# An antibody Fv against an Actinomycetes EF-hand protein

An arginine in a short loop marked the site on this target, an EF-hand domain-containing protein from Actinomycetes. Both chains of the starting antibody Fv met that residue, and the heavy chain extended across the neighboring helices. All structures described here were modeled, and the changes in binding are estimates drawn from them that no experiment has checked.

Target sequence: MTSALRTTKLRKLFSAYDVDQDGVMDELDVTALAQMWCDTYDLPPRSADWSNIHRQAHRMFRDMPGSLDADGDKKVTIEEWVAWGDDPEFQKFVENSAIPFSMAVFAAADKDRDGRINAQEMMAAQIKGGMSEEETNKAFALLDADGDGYVTTDEYVQASREFYLSDDPAARGNHIAGEL

Starting Fv: VH: EVQLVESGGGLVQPGGSLRLSCAASGFTFSSYEMNWVRQAPGKGLEWVGEIESKQYFYTTHYAESVKGRFTISRDDSKNSLYLQMNSLKTEDTAVYYCARITVRRDDDYYVDGGMDPWGQGTTVTVSS VL: DIVMTQTPLSLSVTPGQPASISCKSSQSLLYSDGNSMLNWVLQKPGQSPQRLIYEASRRDSGVPDRFSGSGSGTDFTLKISRVEAEDVGVYYCMQLIIPITFGQGTKLEIK

The predicted pose of the binder on its target:
């Protein structure tokens, strides 16, 4: 049984993946999620970053558990997703599927390719989705370990990993998607 | 066999309208982005626009030279692509081709194709 | 818009001799996996365009091996090792990032 903290975090992630909020994630939700990121960073269709975001999003969805409908289309319910948090393969999914998607988003945010992003770049989609300046600054400050105003690729990946996997209420990554 | 067949070309006066059709066969039409490309007499190839597949919400994209005047649509149940051309100008005189963006799908969902096949074209002449 | 620049715009070649066409893009077409999404297209007289090369260097099915593509990023080359009479037409390079753009075309003729 997944802890209460991890259950809360996994439900928050599903809400982000379930773009149309119908309690079921399908391939159209995954494409909408990928396209939301591409729009956030003004990526033209079939550019390198656009393609990588879409590719990694669909690979991540392919690797999730789920059932096929009568047409062979995959669907994932929130109950299936939360239950999968206890599966022995969940950590492998995070490392091989979820993290590559996070890295694709980071690469699009890192316009100058210097391996780091500031708060506005990191939180651009969340800010557009209504995250307050206070929440943005708090989340960024928790991830910016040395206080230099930037988050590196490694810090972002580690925070993402902690969000998926950690039961520690003090983990820096608990706040990567804003307040729980 | 994969085929694209355009129709609907003809003679039209400036300011007029025309609708082109492209009938597709031999592939799962609903899975592919579809394009219109034109070629004015004696000139090179010019992209007109693209319509995305159902998976990408049928989003359309247009060259600046036609934006606001041309509309791309598709009917997946009829395997058909359309180009509605309004407010036509003499500069729109061309052979119009439909073309498919080829997608090589593999385990990585990677897109590495190109524009293939092309139809045989339909001629639009805009003249008074 | 990505500008595609071809040189030369016209070639006149003795049968059996090689031909080479350059294509330059105004920005990189390179993906993180090393792929460059660059196509070469031939339009023979009186025909519609047909794809010859995709991913800069991969020959389409049925394309003779005397055609080869090379290059990466912004600089690309199409070579014909021994030109034959059926190779006559206009060669275009093109890229697939929206808005899609074509080179000006290179007309190949036999002299």
């Amino acid at each position: 049984m997944t802890s209460a903290l991890r259950t809360t975090k996994l439900r928050k992630l599903f809400s982000a993946y379930d773009v149309d909020q119908d309690g079921v994630m399908d391939e159209l939700d995954v494409t909408a999620l990928a396209q939301m990121w591409c729009d956030t960073y003004d990526l033209p269709p079939r550019s390198a970053d656009w393609s990588n975001i879409h590719r990694q999003a669909h690979r991540m969805f392919r690797d999730m558990p789920g059932s096929l409908d009568a047409d062979g289309d995959k669907k994932v319910t929130i109950e299936e997703w939360v239950a999968w948090g206890d599966d022995p393969e969940f950590q492998k999914f995070v490392e091989n599927s979820a993290i590559p998607f996070s890295m694709a988003v980071f690469a699009a945010a890192d316009k100058d390719r210097d391996g780091r992003i500031n708060a506005q770049e990191m939180m651009a989609a969340q800010i557009k989705g209504g995250m307050s300046e206070e929440e943005t600054n708090k989340a960024f400050a928790l991830l910016d370990a040395d206080g230099d105003g930037y988050v590196t690729t490694d810090e972002y990946v580690q925070a993402s990993r902690e969000f998926y996997l950690s039961d520690d209420p003090a983990a820096r990554g608990n706040h990567i998607a804003g307040e729980l | 066999e994969v085929q694209l067949v355009e129709s609907g070309g003809g003679l039209v006066q400036p300011g007029g309208s025309l609708r082109l059709s492209c009938a597709a066969s031999g592939f799962t039409f609903s899975s592919y982005e579809m394009n219109w490309v034109r070629q004015a007499p004696g000139k090179g190839l010019e992209w007109v626009g693209e319509i995305e597949s159902k998976q990408y919400f049928y989003t359309t994209h247009y060259a600046e030279s036609v934006k606001g005047r041309f509309t791309i649509s598709r009917d997946d149940s009829k395997n058909s692509l359309y180009l509605q051309m309004n407010s036509l100008k003499t500069e729109d005189t061309a052979v119009y081709y439909c073309a498919r963006i080829t997608v090589r799908r593999d385990d990585d969902y990677y897109v590495d194709g190109g524009m293939d096949p092309w139809g045989q074209g339909t001629t639009v002449t805009v003249s008074s | 818009d990505i500008v595609m620049t071809q040189t030369p715009l016209s070639l006149s070649v003795t049968p059996g001799q090689p031909a080479s066409i350059s294509c330059k893009s105004s920005q990189s077409l390179l993906y993180s996996d090393g792929n460059s999404m660059l196509n070469w297209v031939l339009q023979k007289p009186g025909q519609s365009p047909q794809r010859l090369i995709y991913e800069a260097s991969r020959r389409d099915s049925g394309v003779p091996d005397r055609f080869s593509g090379s290059g990466s990023g912004t600089d690309f080359t199409l070579k014909i090792s021994r030109v034959e009479a059926e190779d006559v037409g206009v060669y275009y390079c093109m890229q697939l990032i929206i808005p899609i753009t074509f080179g000006q075309g290179t007309k190949l003729e036999i002299k």

Positions are numbered sequentially along each chain, without an antibody numbering scheme. At the start, the arginine, target R46, formed a salt bridge with heavy-chain E50 and hydrogen-bonded with light-chain Y31 and the backbone of light-chain L96. Heavy-chain H61 and light-chain I98 lay against target P45, while heavy-chain Q55, Y56 and F57 gathered around target T31. Each round applied its substitutions to the incumbent, the best design up to that point, and was judged against it.

## CDR-L1 and the heavy-chain loops along the helices

Round 1 introduced light-chain Y31Q, and predicted affinity was higher. In CDR-L1, the tyrosine had hydrogen-bonded to the backbone of target R46 and rested against S47, A48 and S51. Glutamine kept the backbone bond and exchanged the packing for a hydrogen bond to target S51, while neighboring light-chain S32 gained one to target N52. A flexible amide probably suited this polar start of a helix better than a bulky ring. The variant became the incumbent.

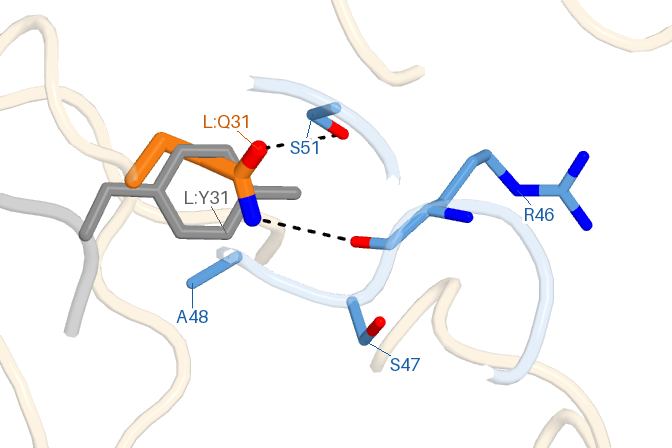
Light-chain Y31Q beside target R46, S47, A48 and S51, with the old side chain in gray, the new one in orange and target residues in blue. The close-ups each come from a single predicted structure, whose polar contacts are dashed; the text counts only contacts that most of the models share.

Heavy-chain Y109V, in round 2, left predicted affinity about where it was. The CDR-H3 tyrosine had leaned on target H58, whereas the short valine only grazed R55. Light-chain S32 and M37 also lost their packing against target N52 and R46, respectively. The ring's contact with the histidine apparently contributed little, and the incumbent stayed.

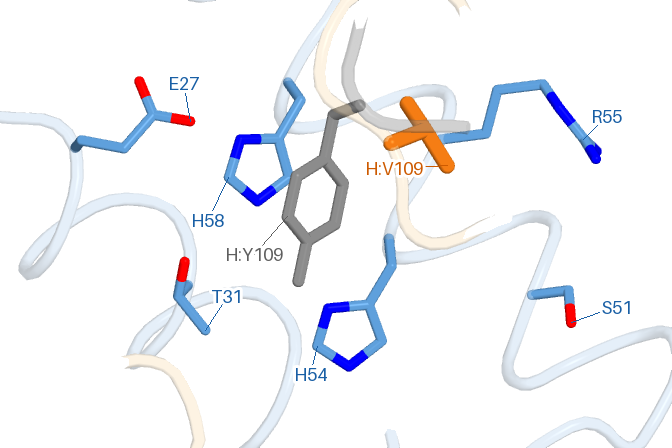
Heavy-chain Y109V, with target residues including H54, R55 and H58.

Round 3 combined light-chain S32T+L96M, with no appreciable change in expected affinity. Threonine still touched target N52 but lacked the serine's hydrogen bond. Methionine preserved the bond from position 96 to target R46, as was plausible for an interaction made through the backbone. Light-chain M37 lost its contact with that arginine. Neither substitution was kept.

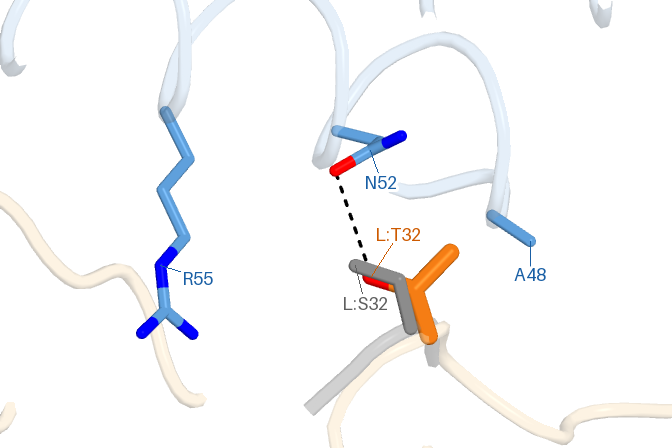
Light-chain S32T near target A48, N52 and R55.

In round 4, heavy-chain Y109L was predicted to bind about as well as the incumbent. Leucine settled against target R55 in place of the tyrosine's contact with H58. Trading one packing partner for another on the same helix seemed to be an even exchange, and tyrosine remained.

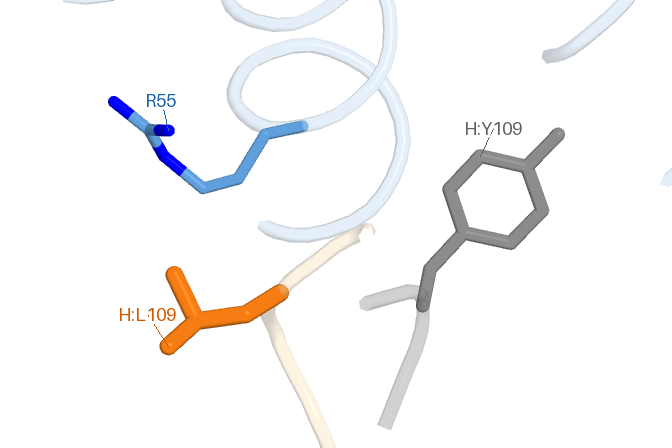
Heavy-chain Y109L and target R55, with the old binder superimposed on the new pose.

Round 5 tested heavy-chain D107E, and computed affinity hardly moved. The aspartate had made a backbone hydrogen bond to target R62. Glutamate, with the same charge and an extra methylene, only brushed that residue, and the bond between light-chain S32 and target N52 disappeared. These losses did not register in the outcome, and the incumbent was retained.

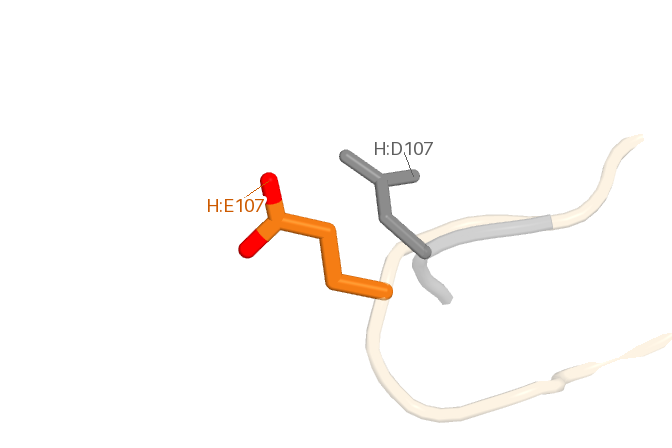
Heavy-chain D107E, with no target residue near enough to show.

Heavy-chain Q55R+Y109R followed in round 6 and made little difference to predicted affinity. In CDR-H2, the glutamine had contacted target L28 and hydrogen-bonded to T31. Arginine instead formed a salt bridge with target E27 and a hydrogen bond to H58, while the arginine at heavy-chain 109 found no lasting partner. A gain at one position may have offset a loss at the other, or both may have been neutral. The pair was set aside.

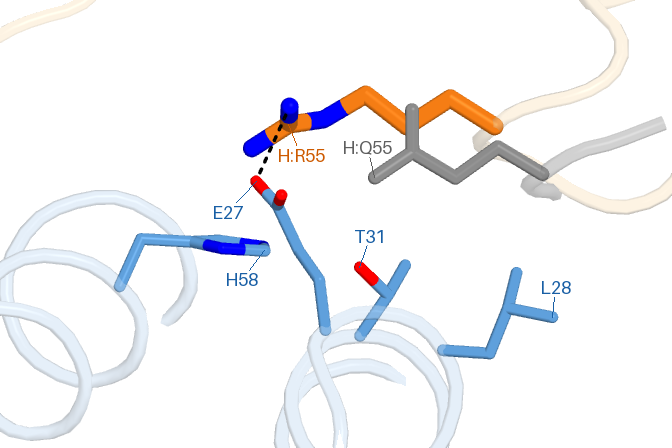
Heavy-chain Q55R among target E27, L28, T31 and H58.

## The heavy chain around target R46

Round 7 brought heavy-chain G113T, which was expected to enhance affinity. Neither glycine nor threonine made a persistent contact with the target, but other parts of CDR-H3 engaged. Heavy-chain D106 gained a salt bridge to target R55, heavy-chain Y109 packed against the same arginine, and heavy-chain D112 came to rest on target R46. Light-chain I97 lost its contact with target P44. Because a β-branched residue allows fewer backbone conformations than glycine, threonine may have steadied the loop in a shape that presented these side chains. The substitution was carried forward.

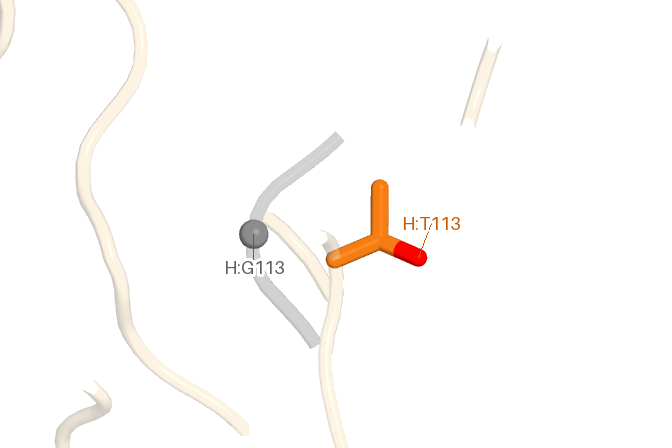
Heavy-chain G113T, with no target residue within drawing distance.

With heavy-chain E33A+E52F in round 8, predicted affinity was higher. Neither glutamate had held a steady contact with the target. The new phenylalanine lay against target P45 and R46, and the alanine lightly touched R46. Heavy-chain I101 also gained packing on the arginine, as light-chain M37 lost it. A proline ring and the aliphatic stem of an arginine both offer nonpolar surface, and removing carboxylates with no target partner may have made that surface less costly to bury. The substitutions entered the incumbent together, so neither could be credited alone.

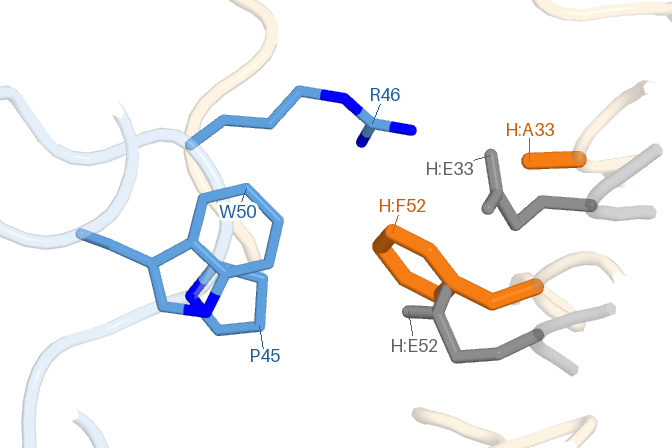
Heavy-chain E33A+E52F beside target P45, R46 and W50.

## The helix-facing rim

Round 9 made heavy-chain Q55A, and expected affinity was essentially unchanged. The glutamine had packed against target E27 and hydrogen-bonded to its backbone and to T31. Alanine retained only glancing contact with target L28 and T31. Hydrogen bonds at an interface replace bonds to water, which may be why these were worth little overall. The incumbent kept its glutamine.

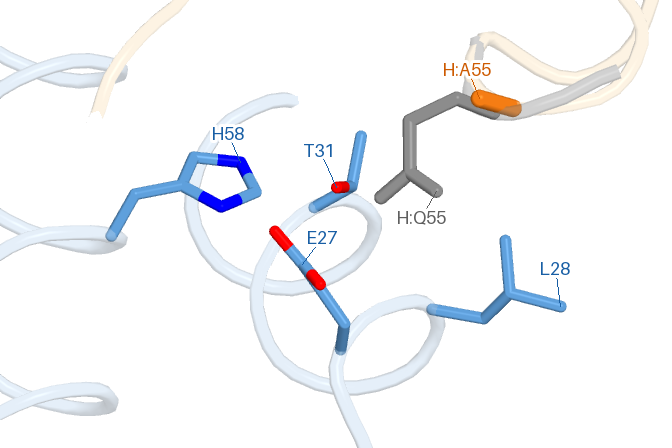
Heavy-chain Q55A with target E27, L28, T31 and H58.

Heavy-chain Y109N, in round 10, came out level with the incumbent in predicted affinity. By then the tyrosine spanned target H54, R55 and H58, and asparagine merely skimmed R55 and H58. The salt bridges from heavy-chain D106 to target R55 and from heavy-chain D107 to target R62 were also lost. The contacts did not explain why so much could go without a penalty. The substitution was not adopted.

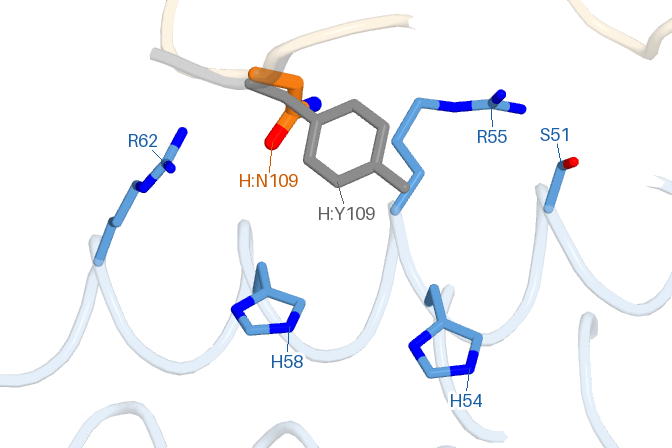
Heavy-chain Y109N facing target S51, H54, R55, H58 and R62.

In round 11, light-chain S32N had no clear effect on modeled affinity. Like threonine earlier, asparagine stayed against target N52 without reproducing the serine's hydrogen bond. Together, these variants suggested that the bond was dispensable and that several small polar residues could fit. Serine stayed in place.

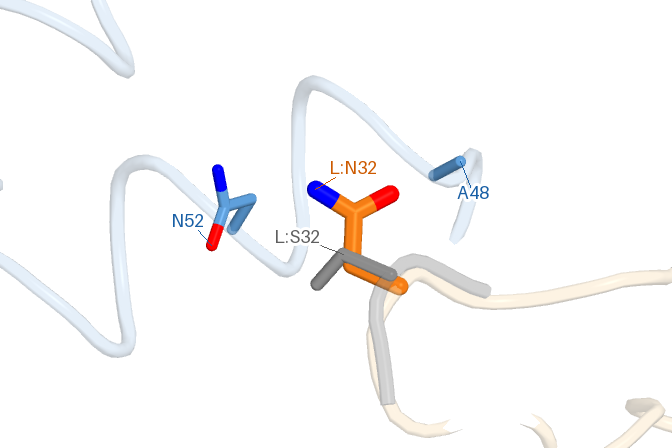
Light-chain S32N next to target A48 and N52.

Round 12 tried heavy-chain K54L, and predicted affinity held steady. Lysine and leucine each made only marginal contact with target L28. A leucine pair might in principle form a hydrophobic contact, but this CDR-H2 position seemed too peripheral to supply one. The incumbent was unchanged.

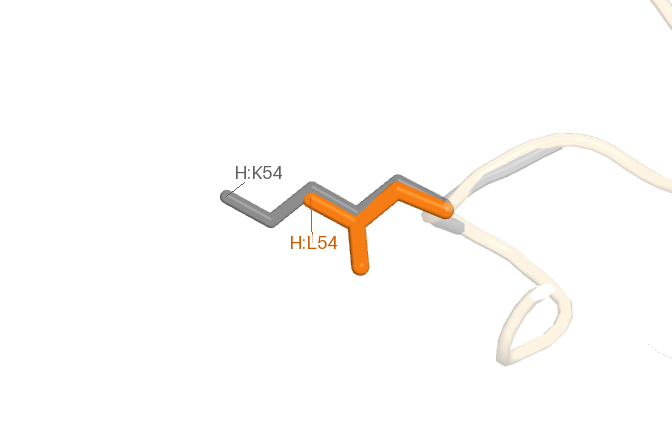
Heavy-chain K54L, with no target residue close enough to appear.

## The proline loop and the edge of CDR-H2

Heavy-chain F52L, in round 13, was expected neither to enhance nor to reduce affinity appreciably. Leucine gave up the phenylalanine's packing on target P45 and only just reached R46. Elsewhere, light-chain I97 regained target P44, and heavy-chain Q55 lost its bond to the backbone of target E27. The aromatic ring thus appeared inessential, and the benefit in round 8 may have owed more to removing one or both glutamates. Phenylalanine was retained.

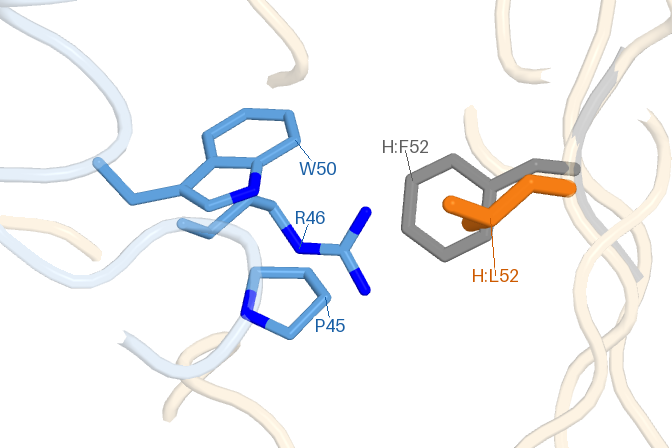
Heavy-chain F52L alongside target P45, R46 and W50.

Round 14 introduced light-chain I98L, with much the same predicted affinity. Both isomers lay against target P45 and made a backbone-to-backbone hydrogen bond with it. This CDR-L3 contact seemed indifferent to where the side chain branched, and isoleucine stayed.

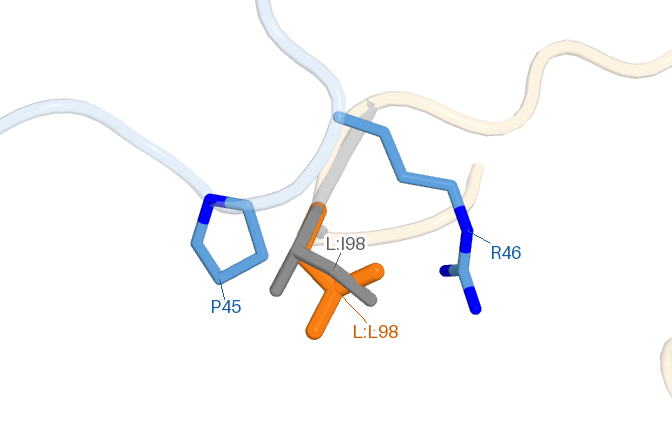
Light-chain I98L at target P45 and R46.

For light-chain I98F in round 15, computed affinity was similar to the incumbent's. Phenylalanine preserved the backbone bond and covered target P44 as well as P45. However, target R46 lost its packing with heavy-chain I101 and its bond to the backbone of light-chain L96. Wider coverage of the prolines may have been balanced by a looser fit around the arginine. The variant was not taken forward.

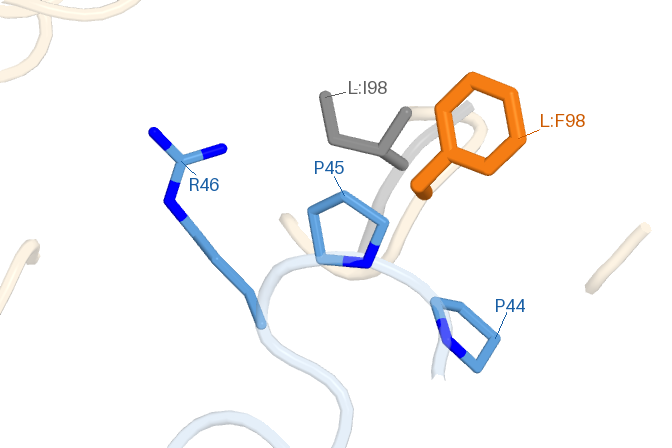
Light-chain I98F with target P44, P45 and R46.

Round 16 tested heavy-chain K54R, which left expected affinity roughly as before. Arginine, like lysine, scarcely reached target L28. Heavy-chain D108 gained a backbone hydrogen bond to target H58, without evident benefit. Taken with the leucine variant, this suggested that positive charge at heavy-chain 54 mattered little, and lysine remained.

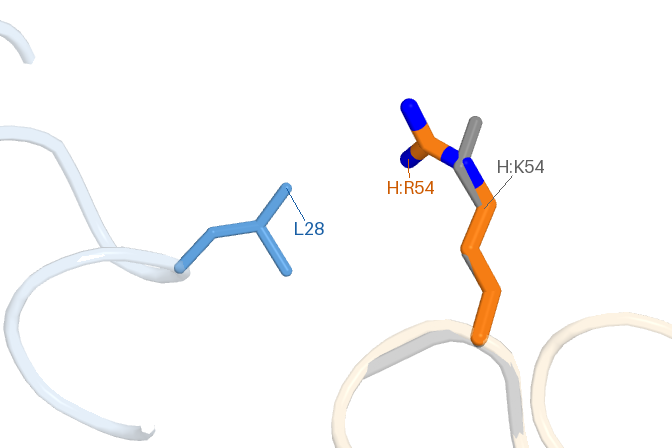
Heavy-chain K54R near target L28.

## The whole interface

The best design was the incumbent established in round 8, carrying light-chain Y31Q and heavy-chain E33A+E52F+G113T. Its predicted affinity was far higher than that of the starting Fv, and its interface was modeled with confidence.

Best Fv: VH: EVQLVESGGGLVQPGGSLRLSCAASGFTFSSYAMNWVRQAPGKGLEWVGEIFSKQYFYTTHYAESVKGRFTISRDDSKNSLYLQMNSLKTEDTAVYYCARITVRRDDDYYVDTGMDPWGQGTTVTVSS VL: DIVMTQTPLSLSVTPGQPASISCKSSQSLLQSDGNSMLNWVLQKPGQSPQRLIYEASRRDSGVPDRFSGSGSGTDFTLKISRVEAEDVGVYYCMQLIIPITFGQGTKLEIK

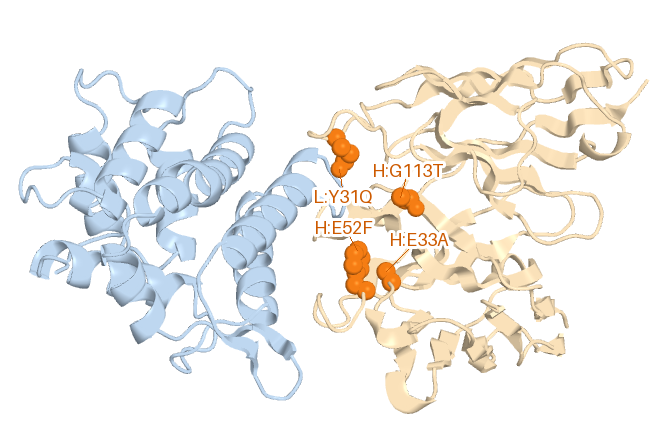
The whole final complex, with the target in pale blue, the binder in pale orange and side chains that differ from the start as orange spheres.

The predictions favored a binder that enclosed target P45 and R46. In the best design, heavy-chain E50 and D112 paired with the arginine's charge, while heavy-chain F52 and I101 and light-chain I97 supplied nonpolar packing. Light-chain L96 and I98 bonded to the loop through their backbones and tolerated the hydrophobic replacements tried. On the helices, aromatic heavy-chain Y56 and F57 covered the patch formed by target T31, A32, W50 and H54. Acidic heavy-chain D106 and light-chain D33 met target R55, and heavy-chain D107 met target R62. Most of these binder residues were never varied, so their importance was inferred from contacts alone.

The side chains favored by direct comparison were glutamine at light-chain 31, within hydrogen-bonding reach of target S51, threonine at heavy-chain 113, and alanine at heavy-chain 33 together with phenylalanine or leucine at 52. The substitutions tried at heavy-chain 54, 55, 107 and 109 and light-chain 32 offered no predicted advantage, even when they made new contacts. The features to avoid, by the same predictions, were tyrosine at light-chain 31, a flexible glycine at heavy-chain 113, and the pair of glutamates at heavy-chain 33 and 52, which lay near the target's arginine loop without engaging it.